Researcher: A lone tyrosine marks this site on a carboxymuconolactone decarboxylase-like domain-containing protein from Pseudomonadota.

The target is: MSDDNPRIRRIEPEAIDGDFRDFYGAVTALLGRVPHFYRTISNAPFLAMLFLPINAAAQREWPGTRISGKVKEMVVIKTSHTNGCDYCYAHNTSLGQAAGITHEQIIAMSSDDYLTSDLFNEREKAAILWAENMTRNTAQANTEAFDRMRANFTEGDIVEVSMLCSMFNMINRMNDSLDVLIEEQPEIDKIQSSLHLDPAKMGDYLRWLADHWPSEFDSLNKQAEDAAA

The starting 91-residue minibinder is: MTIMQPGMTHAEHMAASRLRQLSVRILRNLVREYRKTHPGSDIDLAAYFDKINALDPAAIERLRAVADAHEGESVEERLAAFQAAIDELAR

The two are predicted to dock like this:
């Protein structure tokens, strides 16, 4: 059984060079590997390059982080489960386990069981509930869910959790709509090494991006088109 | 979406999810080819996707085996065999 006819052709690392190859180096440095999602969205290289720093920082821990990677991954896992995104669920249950989420917690998050489970503290329950309501478009009316967030999180934390959930609603939709194929497990698990974001690697990437932000849109677009062919 | 089960490893769950994705691709491609010669076809692709995505790991392995067994046959034969297998396994 072949998967050689994907809905969107992936731009494989072997098919690119120059600045495009340097970009994939940055994806590996910040995300642990170049996932099929990035090989897919790199057909639009400028949007992919702009998305990388938000994606890396939103999901990860670094010195001074106020929301743990564990809580962040609970948000992402619940969002992905609620949307039925198998791709994102596969990757984020792997990253979540590296962040300390247990198998039993993942099972409990697959239903309403988490709300009454002793496996979660009140901060975790609030974040998971908020992610579920945002994803189902019921958050505006759910005053209890928001009151629980306010009881456990600062204004900045609520915004950060909400941005993370919203970003994964976008990523879930991209992966489902474009039919992005789940990698083999050893490749998925490379995400685990990226849990702790190195601020120096992020800074290096942002400076690289600023220096290379293009005077010539056509050259990178052409490389993407040629590599996808 | 298949829920992670107490008796299933993460790797087993993810392998089954990958097979479901591949099965969805096979069906979509077969229906697209079928419609080129049967433009009046009313196959409800979304309904079949729901059935595929609900199959447990053993059932999705059996569905894969059906696809492999009919490889090389006509689009009509492959599609008929695949639809029949999905309907039987989803029962």

Modeller: Every structure here is predicted, and every outcome is computed rather than measured. Each variant mutates the reference, the best binder so far.

Researcher: What about p.Arg25Trp/p.Arg64Val? Binder Arg25, in helix 1, salt-bridges target Asp179; Arg64, in helix 3, touches target Met1.

Modeller: The variant is inferior by the score, with no reliable pose. Losing the salt bridge may contribute.

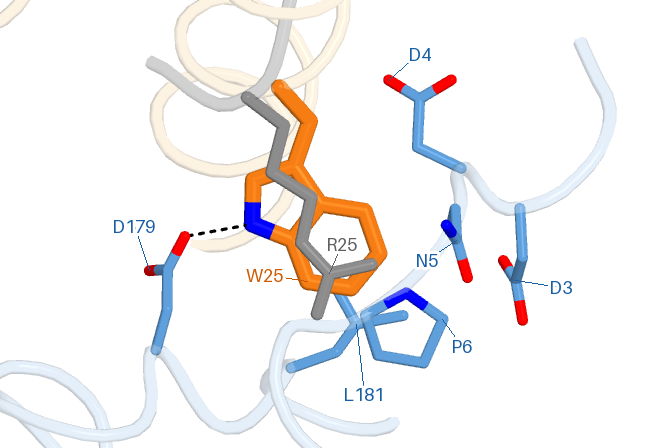
The p.Arg25Trp site near target Asp179, with the old side chain gray, the new orange and target residues blue. The close-ups each come from a single predicted structure, whose polar contacts are dashed; the text follows the consensus of the predictions, so the two can differ.

Researcher: And p.Ile26Phe/p.Arg28Pro? Binder Ile26 grazes target Met1, and Arg28 pairs with target Asp179.

Modeller: It scores as inferior, and its placement is uncertain. Proline removes a charge and probably disturbs helix 1.

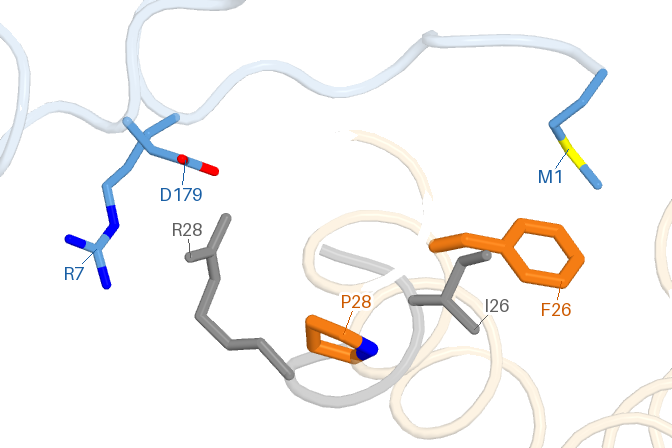
Mutations p.Ile26Phe/p.Arg28Pro near target Met1, Arg7 and Asp179.

Researcher: And p.Met8Ile/p.Arg18Pro? Binder Met8 brushes target His103; Arg18 bonds to target Glu184 and the Ile182 backbone.

Modeller: Far inferior by the score. No dependable pose emerges, plausibly because a mid-helix proline disrupts both the helix and those bonds.

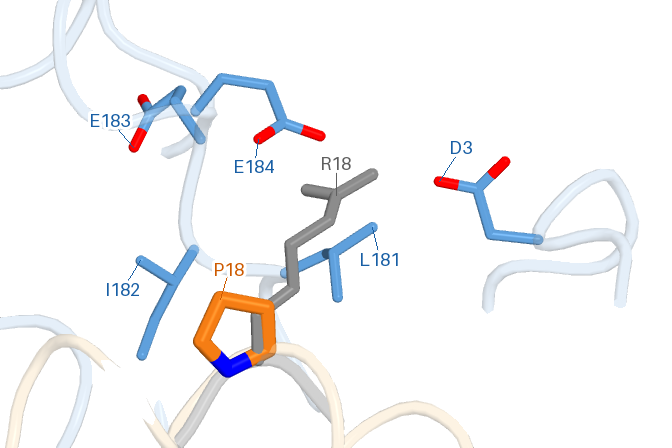
Mutation p.Arg18Pro, overlaid on the reference pose, near target Ile182 and Glu184.

Researcher: What does p.Ser17Leu do? In helix 1, binder Ser17 scarcely reaches target Asp86 and Ile182.

Modeller: It is superior by the score and becomes the reference. Leucine rests against target Asp86 and Tyr89, probably filling space that serine leaves empty.

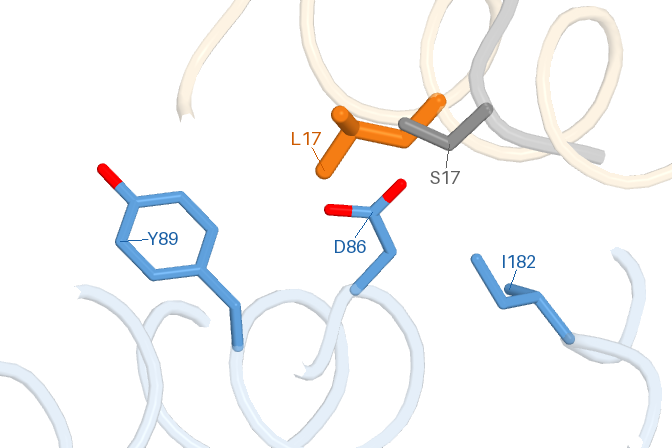
Mutation p.Ser17Leu beside target Asp86 and Tyr89.

Researcher: And p.Arg18Tyr, replacing the arginine bonded to target Glu184 and Ile182?

Modeller: The score rates it inferior. Tyrosine touches target Ile182 but makes neither bond, suggesting that packing cannot replace them.

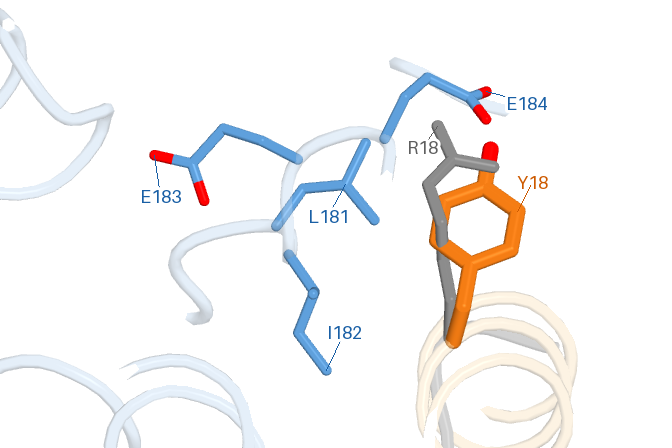
Mutation p.Arg18Tyr beside target Ile182 and Glu184.

Researcher: How about p.Leu22Glu/p.Arg64Ile? Binder Leu22 meets target Leu181, while Arg64 now has no consistent partner.

Modeller: This pair is inferior by the score. Glu22 only grazes target Met1, and binder Arg18 loses its earlier bonds. A carboxylate probably suits target Leu181 poorly.

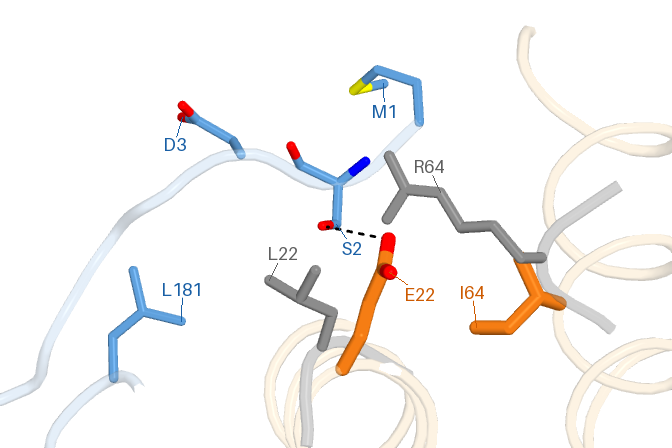
Mutations p.Leu22Glu/p.Arg64Ile near target Met1 and Leu181.

Researcher: And p.His13Leu/p.Met14Val? Both old residues touch target Tyr89, and the methionine also reaches Ala90 and Gln185.

Modeller: Far superior by the score, so both carry forward. Leu13 contacts target Tyr89 and Thr93, and Val14 contacts target Gln185 and Ile188. These nonpolar side chains may fit more snugly, though their contributions are inseparable.

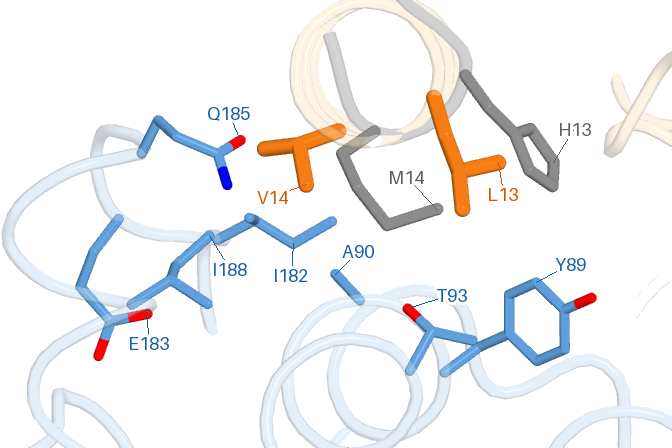
Mutations p.His13Leu/p.Met14Val among target Tyr89, Thr93, Gln185 and Ile188.

Researcher: What of p.Gln21Met/p.Arg25Tyr? Binder Gln21 hydrogen-bonds to the target backbone at Val180 and Ile182; Arg25 pairs with target Asp179.

Modeller: By the score, it is far inferior. The binder repositions, with both new residues near target Gly84, probably because its polar anchors are gone.

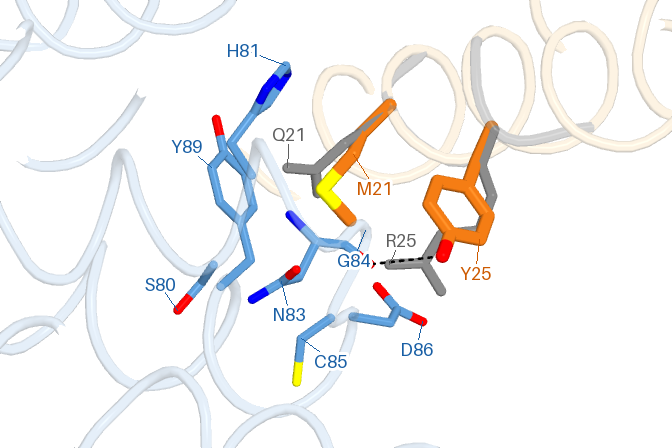
Mutations p.Gln21Met/p.Arg25Tyr near target Gly84 and Tyr89, with the old binder overlaid on the new pose.

Researcher: And p.His10Trp/p.Asn29Tyr? Binder His10 hydrogen-bonds to target Ala90, Thr93, Ser94 and Gln185; binder Asn29 lacks a steady contact.

Modeller: The score is about level, so the reference stays. Trp10 lies against target Thr93, Gln97, His103 and Ile106, and Tyr29 meets target Asp3. Added packing may offset lost hydrogen bonds.

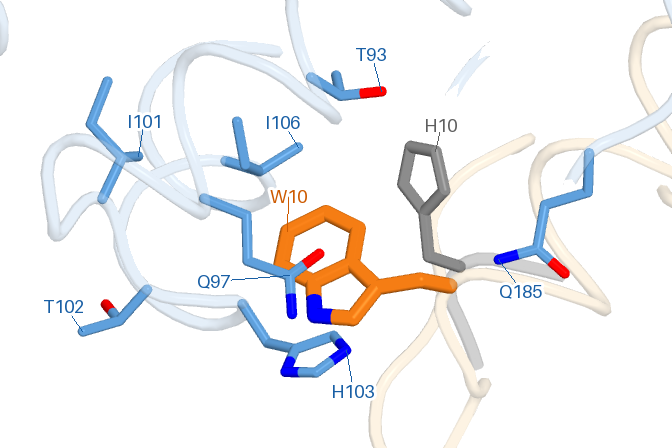
Mutation p.His10Trp near target Thr93, Gln97 and His103.

Researcher: How does p.Gln5His/p.Gln21Met fare? Binder Gln5 makes a backbone hydrogen bond with target His103, and Gln21 holds the target's Val180 loop.

Modeller: It proves far inferior by the score. His5 has no steady partner, and Met21 again lies near target Tyr89 in a different pose. That repetition points to the loss of Gln21's amide.

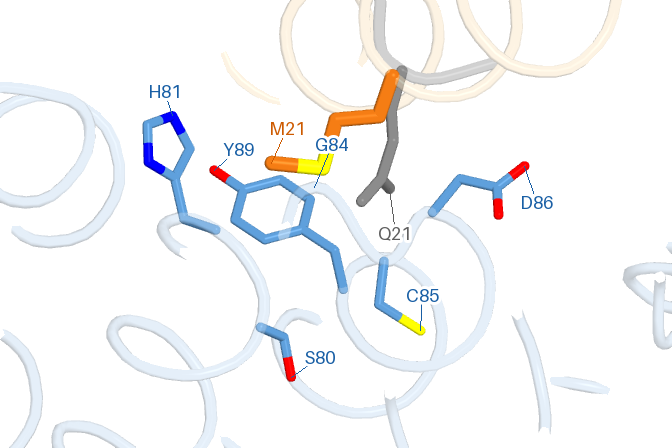
Mutation p.Gln21Met near target His81 and Tyr89, with the old binder overlaid on the new pose.

Researcher: And p.Leu17Asp/p.Arg25Glu? Binder Leu17 touches target Asp86 and Ala90; Arg25 bridges to target Asp179.

Modeller: The result is far inferior by the score, without a trustworthy pose. The target's aspartates likely repel the new acids.

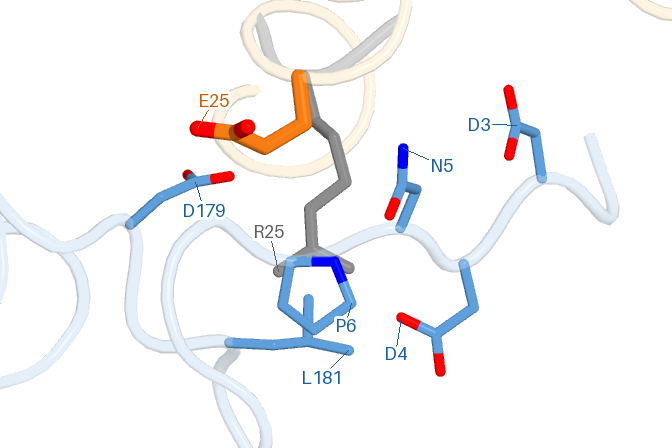
Mutation p.Arg25Glu, overlaid on the reference pose, near target Asp179.

Researcher: What about p.Met4Leu/p.Gln21Val? Binder Met4 nestles against target His103, Ile106 and Ile107; Gln21 bonds to the target backbone.

Modeller: It scores as far inferior, and its placement is unresolved. Valine cannot make glutamine's side-chain hydrogen bonds, a likely cause, though Leu4 may contribute.

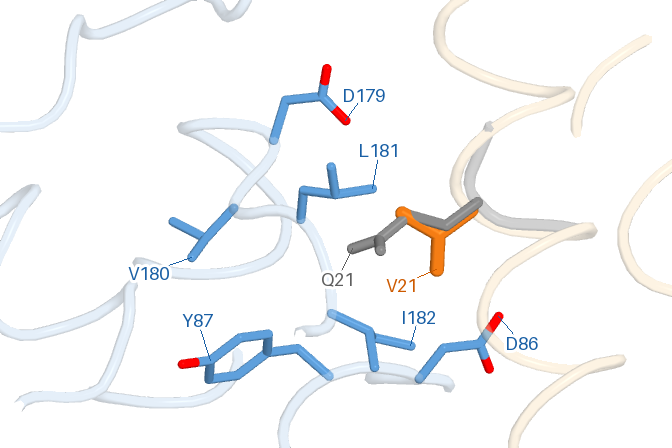
Mutation p.Gln21Val, overlaid on the reference pose, near target Val180 and Ile182.

Researcher: And p.Ile3Asp/p.Val24Arg? Ile3, in the binder's opening loop, skims target Tyr89; Val24, in its first helix, contacts nothing consistently.

Modeller: Superior by the score, this becomes the reference. Binder Asp3 hydrogen-bonds to target His81, and Arg24 salt-bridges target Asp86. Either new polar pairing could explain the gain.

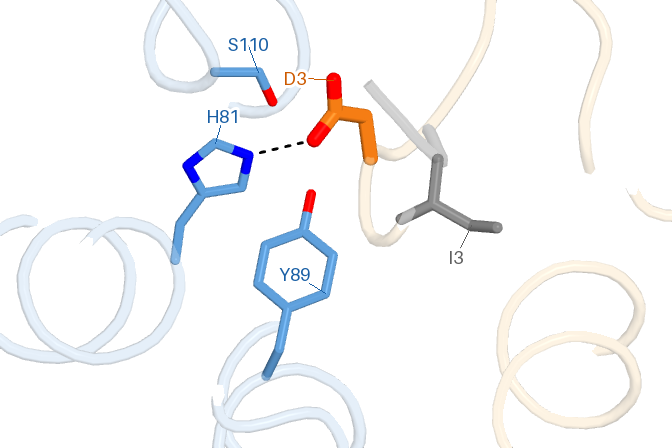
Mutation p.Ile3Asp near target His81, Tyr89 and Ser110.

Researcher: And p.Asp3Arg/p.Arg18Lys? Binder Asp3 contacts target His81 and Ser110; Arg18 bonds to the target's own Asp3 and Ile182.

Modeller: They roughly tie with the reference by the score and are not kept. Arg3 bonds to target Ser110's backbone and Lys18 pairs with target Glu184, apparently an even exchange.

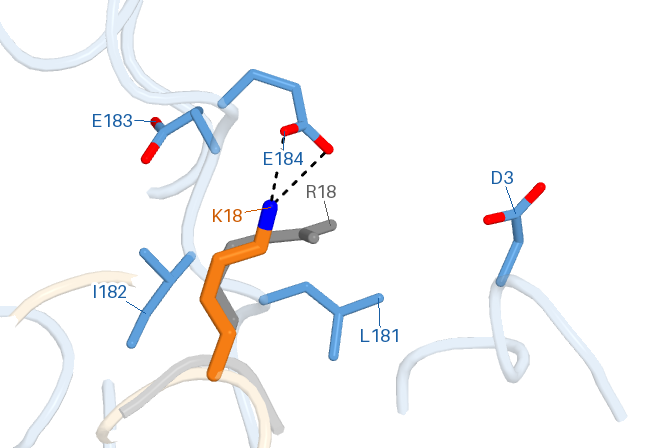
Mutation p.Arg18Lys near target Ile182 and Glu184.

Researcher: What does p.Thr2Arg/p.Ile26His do? Binder Thr2 grazes target Tyr89, and Ile26 touches target Met1.

Modeller: The pair is superior by the score and carries forward. Arg2 bonds to target Gly84's backbone and salt-bridges Asp86, while His26 still touches target Met1. The added charge pairing plausibly helps, but neither mutation is isolated.

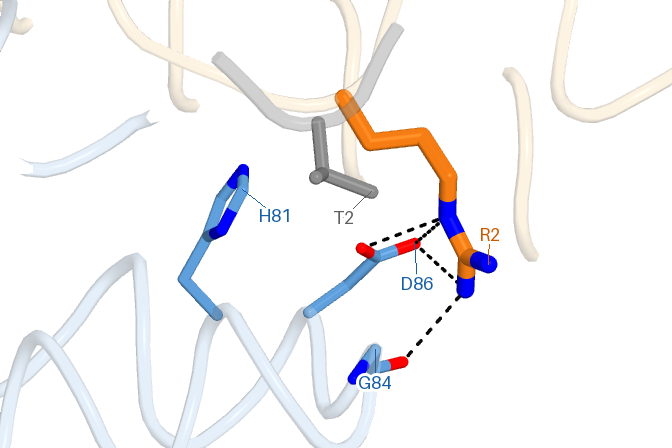
Mutation p.Thr2Arg near target Gly84 and Asp86.

Researcher: And p.His10Thr/p.Arg25Tyr? Binder His10 has its hydrogen bonds around target Thr93, and Arg25 its bridge to target Asp179.

Modeller: That is inferior by the score. Thr10 bonds to target Gln97, and Tyr25 to the target backbone at Asp179 and Leu181. These seemingly cannot replace the original network and salt bridge.

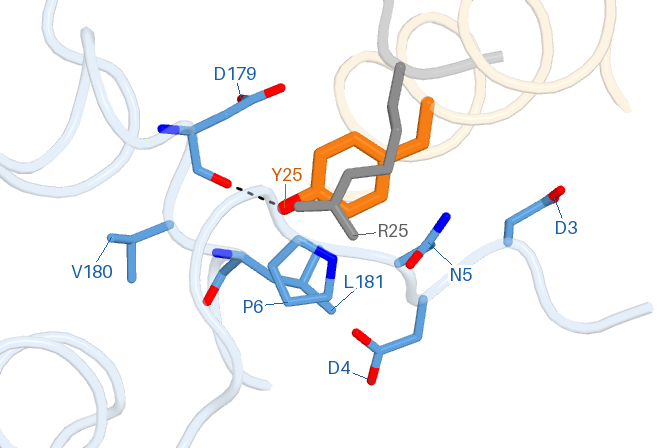
Mutation p.Arg25Tyr near target Pro6, Asp179 and Leu181.

Researcher: How about p.Leu17Lys/p.Arg28His? Binder Leu17 lies against target Asp86 and Ala90; Arg28 pairs with target Asp179.

Modeller: The score places it as far inferior. Lys17 salt-bridges target Asp86, but His28 has no steady contact and the binder's opening loop loses bonds. Those losses may outweigh the new bridge.

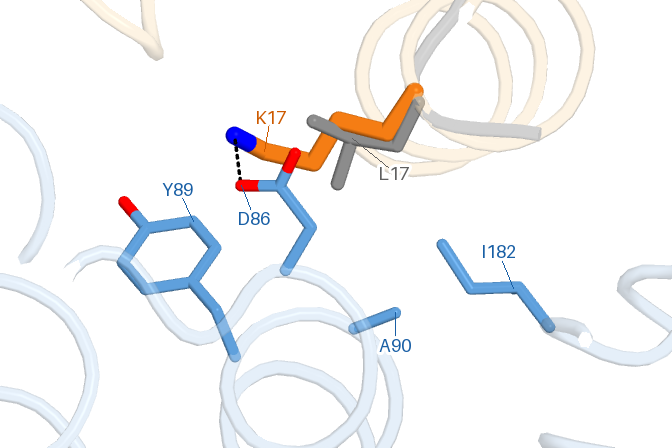
Mutation p.Leu17Lys near target Asp86, Tyr89 and Ala90.

Researcher: Which design is best overall?

Modeller: The one carrying p.Thr2Arg/p.Ile3Asp/p.His13Leu/p.Met14Val/p.Ser17Leu/p.Val24Arg/p.Ile26His. It is far superior to the start by the score, with a confidently predicted interface.

Its sequence is: MRDMQPGMTHAELVAALRLRQLSRRHLRNLVREYRKTHPGSDIDLAAYFDKINALDPAAIERLRAVADAHEGESVEERLAAFQAAIDELAR

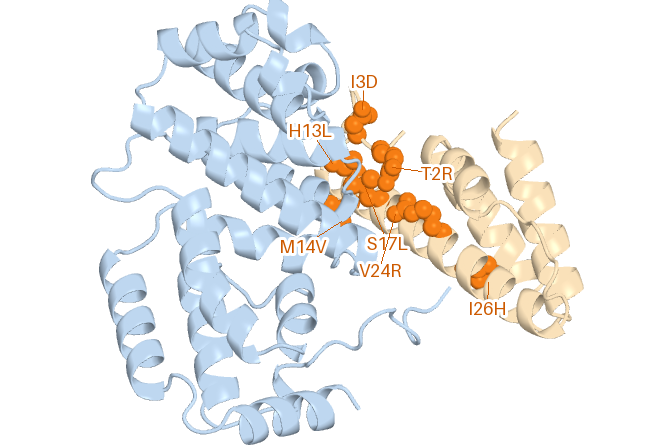
The final complex, with the target pale blue, the binder pale orange and side chains differing from the start as orange spheres.

Researcher: What does this target want from a binder?

Modeller: The predictions favor nonpolar side chains at binder positions 13, 14 and 17, against target Tyr89, Ile188 and Ala90 respectively. Binder Met4 extends that packing to target Ile106 and Ile107, and Leu22 to target Leu181.

Around them, the predictions favor positive charges facing acids: binder Arg2 and Arg24 at target Asp86, binder Arg25 and Arg28 at target Asp179, and arginine or lysine at position 18 near target Glu184. Binder Gln21 appears to set the pose by hydrogen-bonding to the target backbone. Binder positions 3 and 10 seem more tolerant, accepting aspartate or arginine, and histidine or tryptophan, respectively.

They disfavor proline in helix 1, acids at binder positions 17, 22 and 25, nonpolar replacements for Gln21, and aromatics in place of the salt-bridging arginines. Most of these preferences rest on paired mutations, so each remains an inference.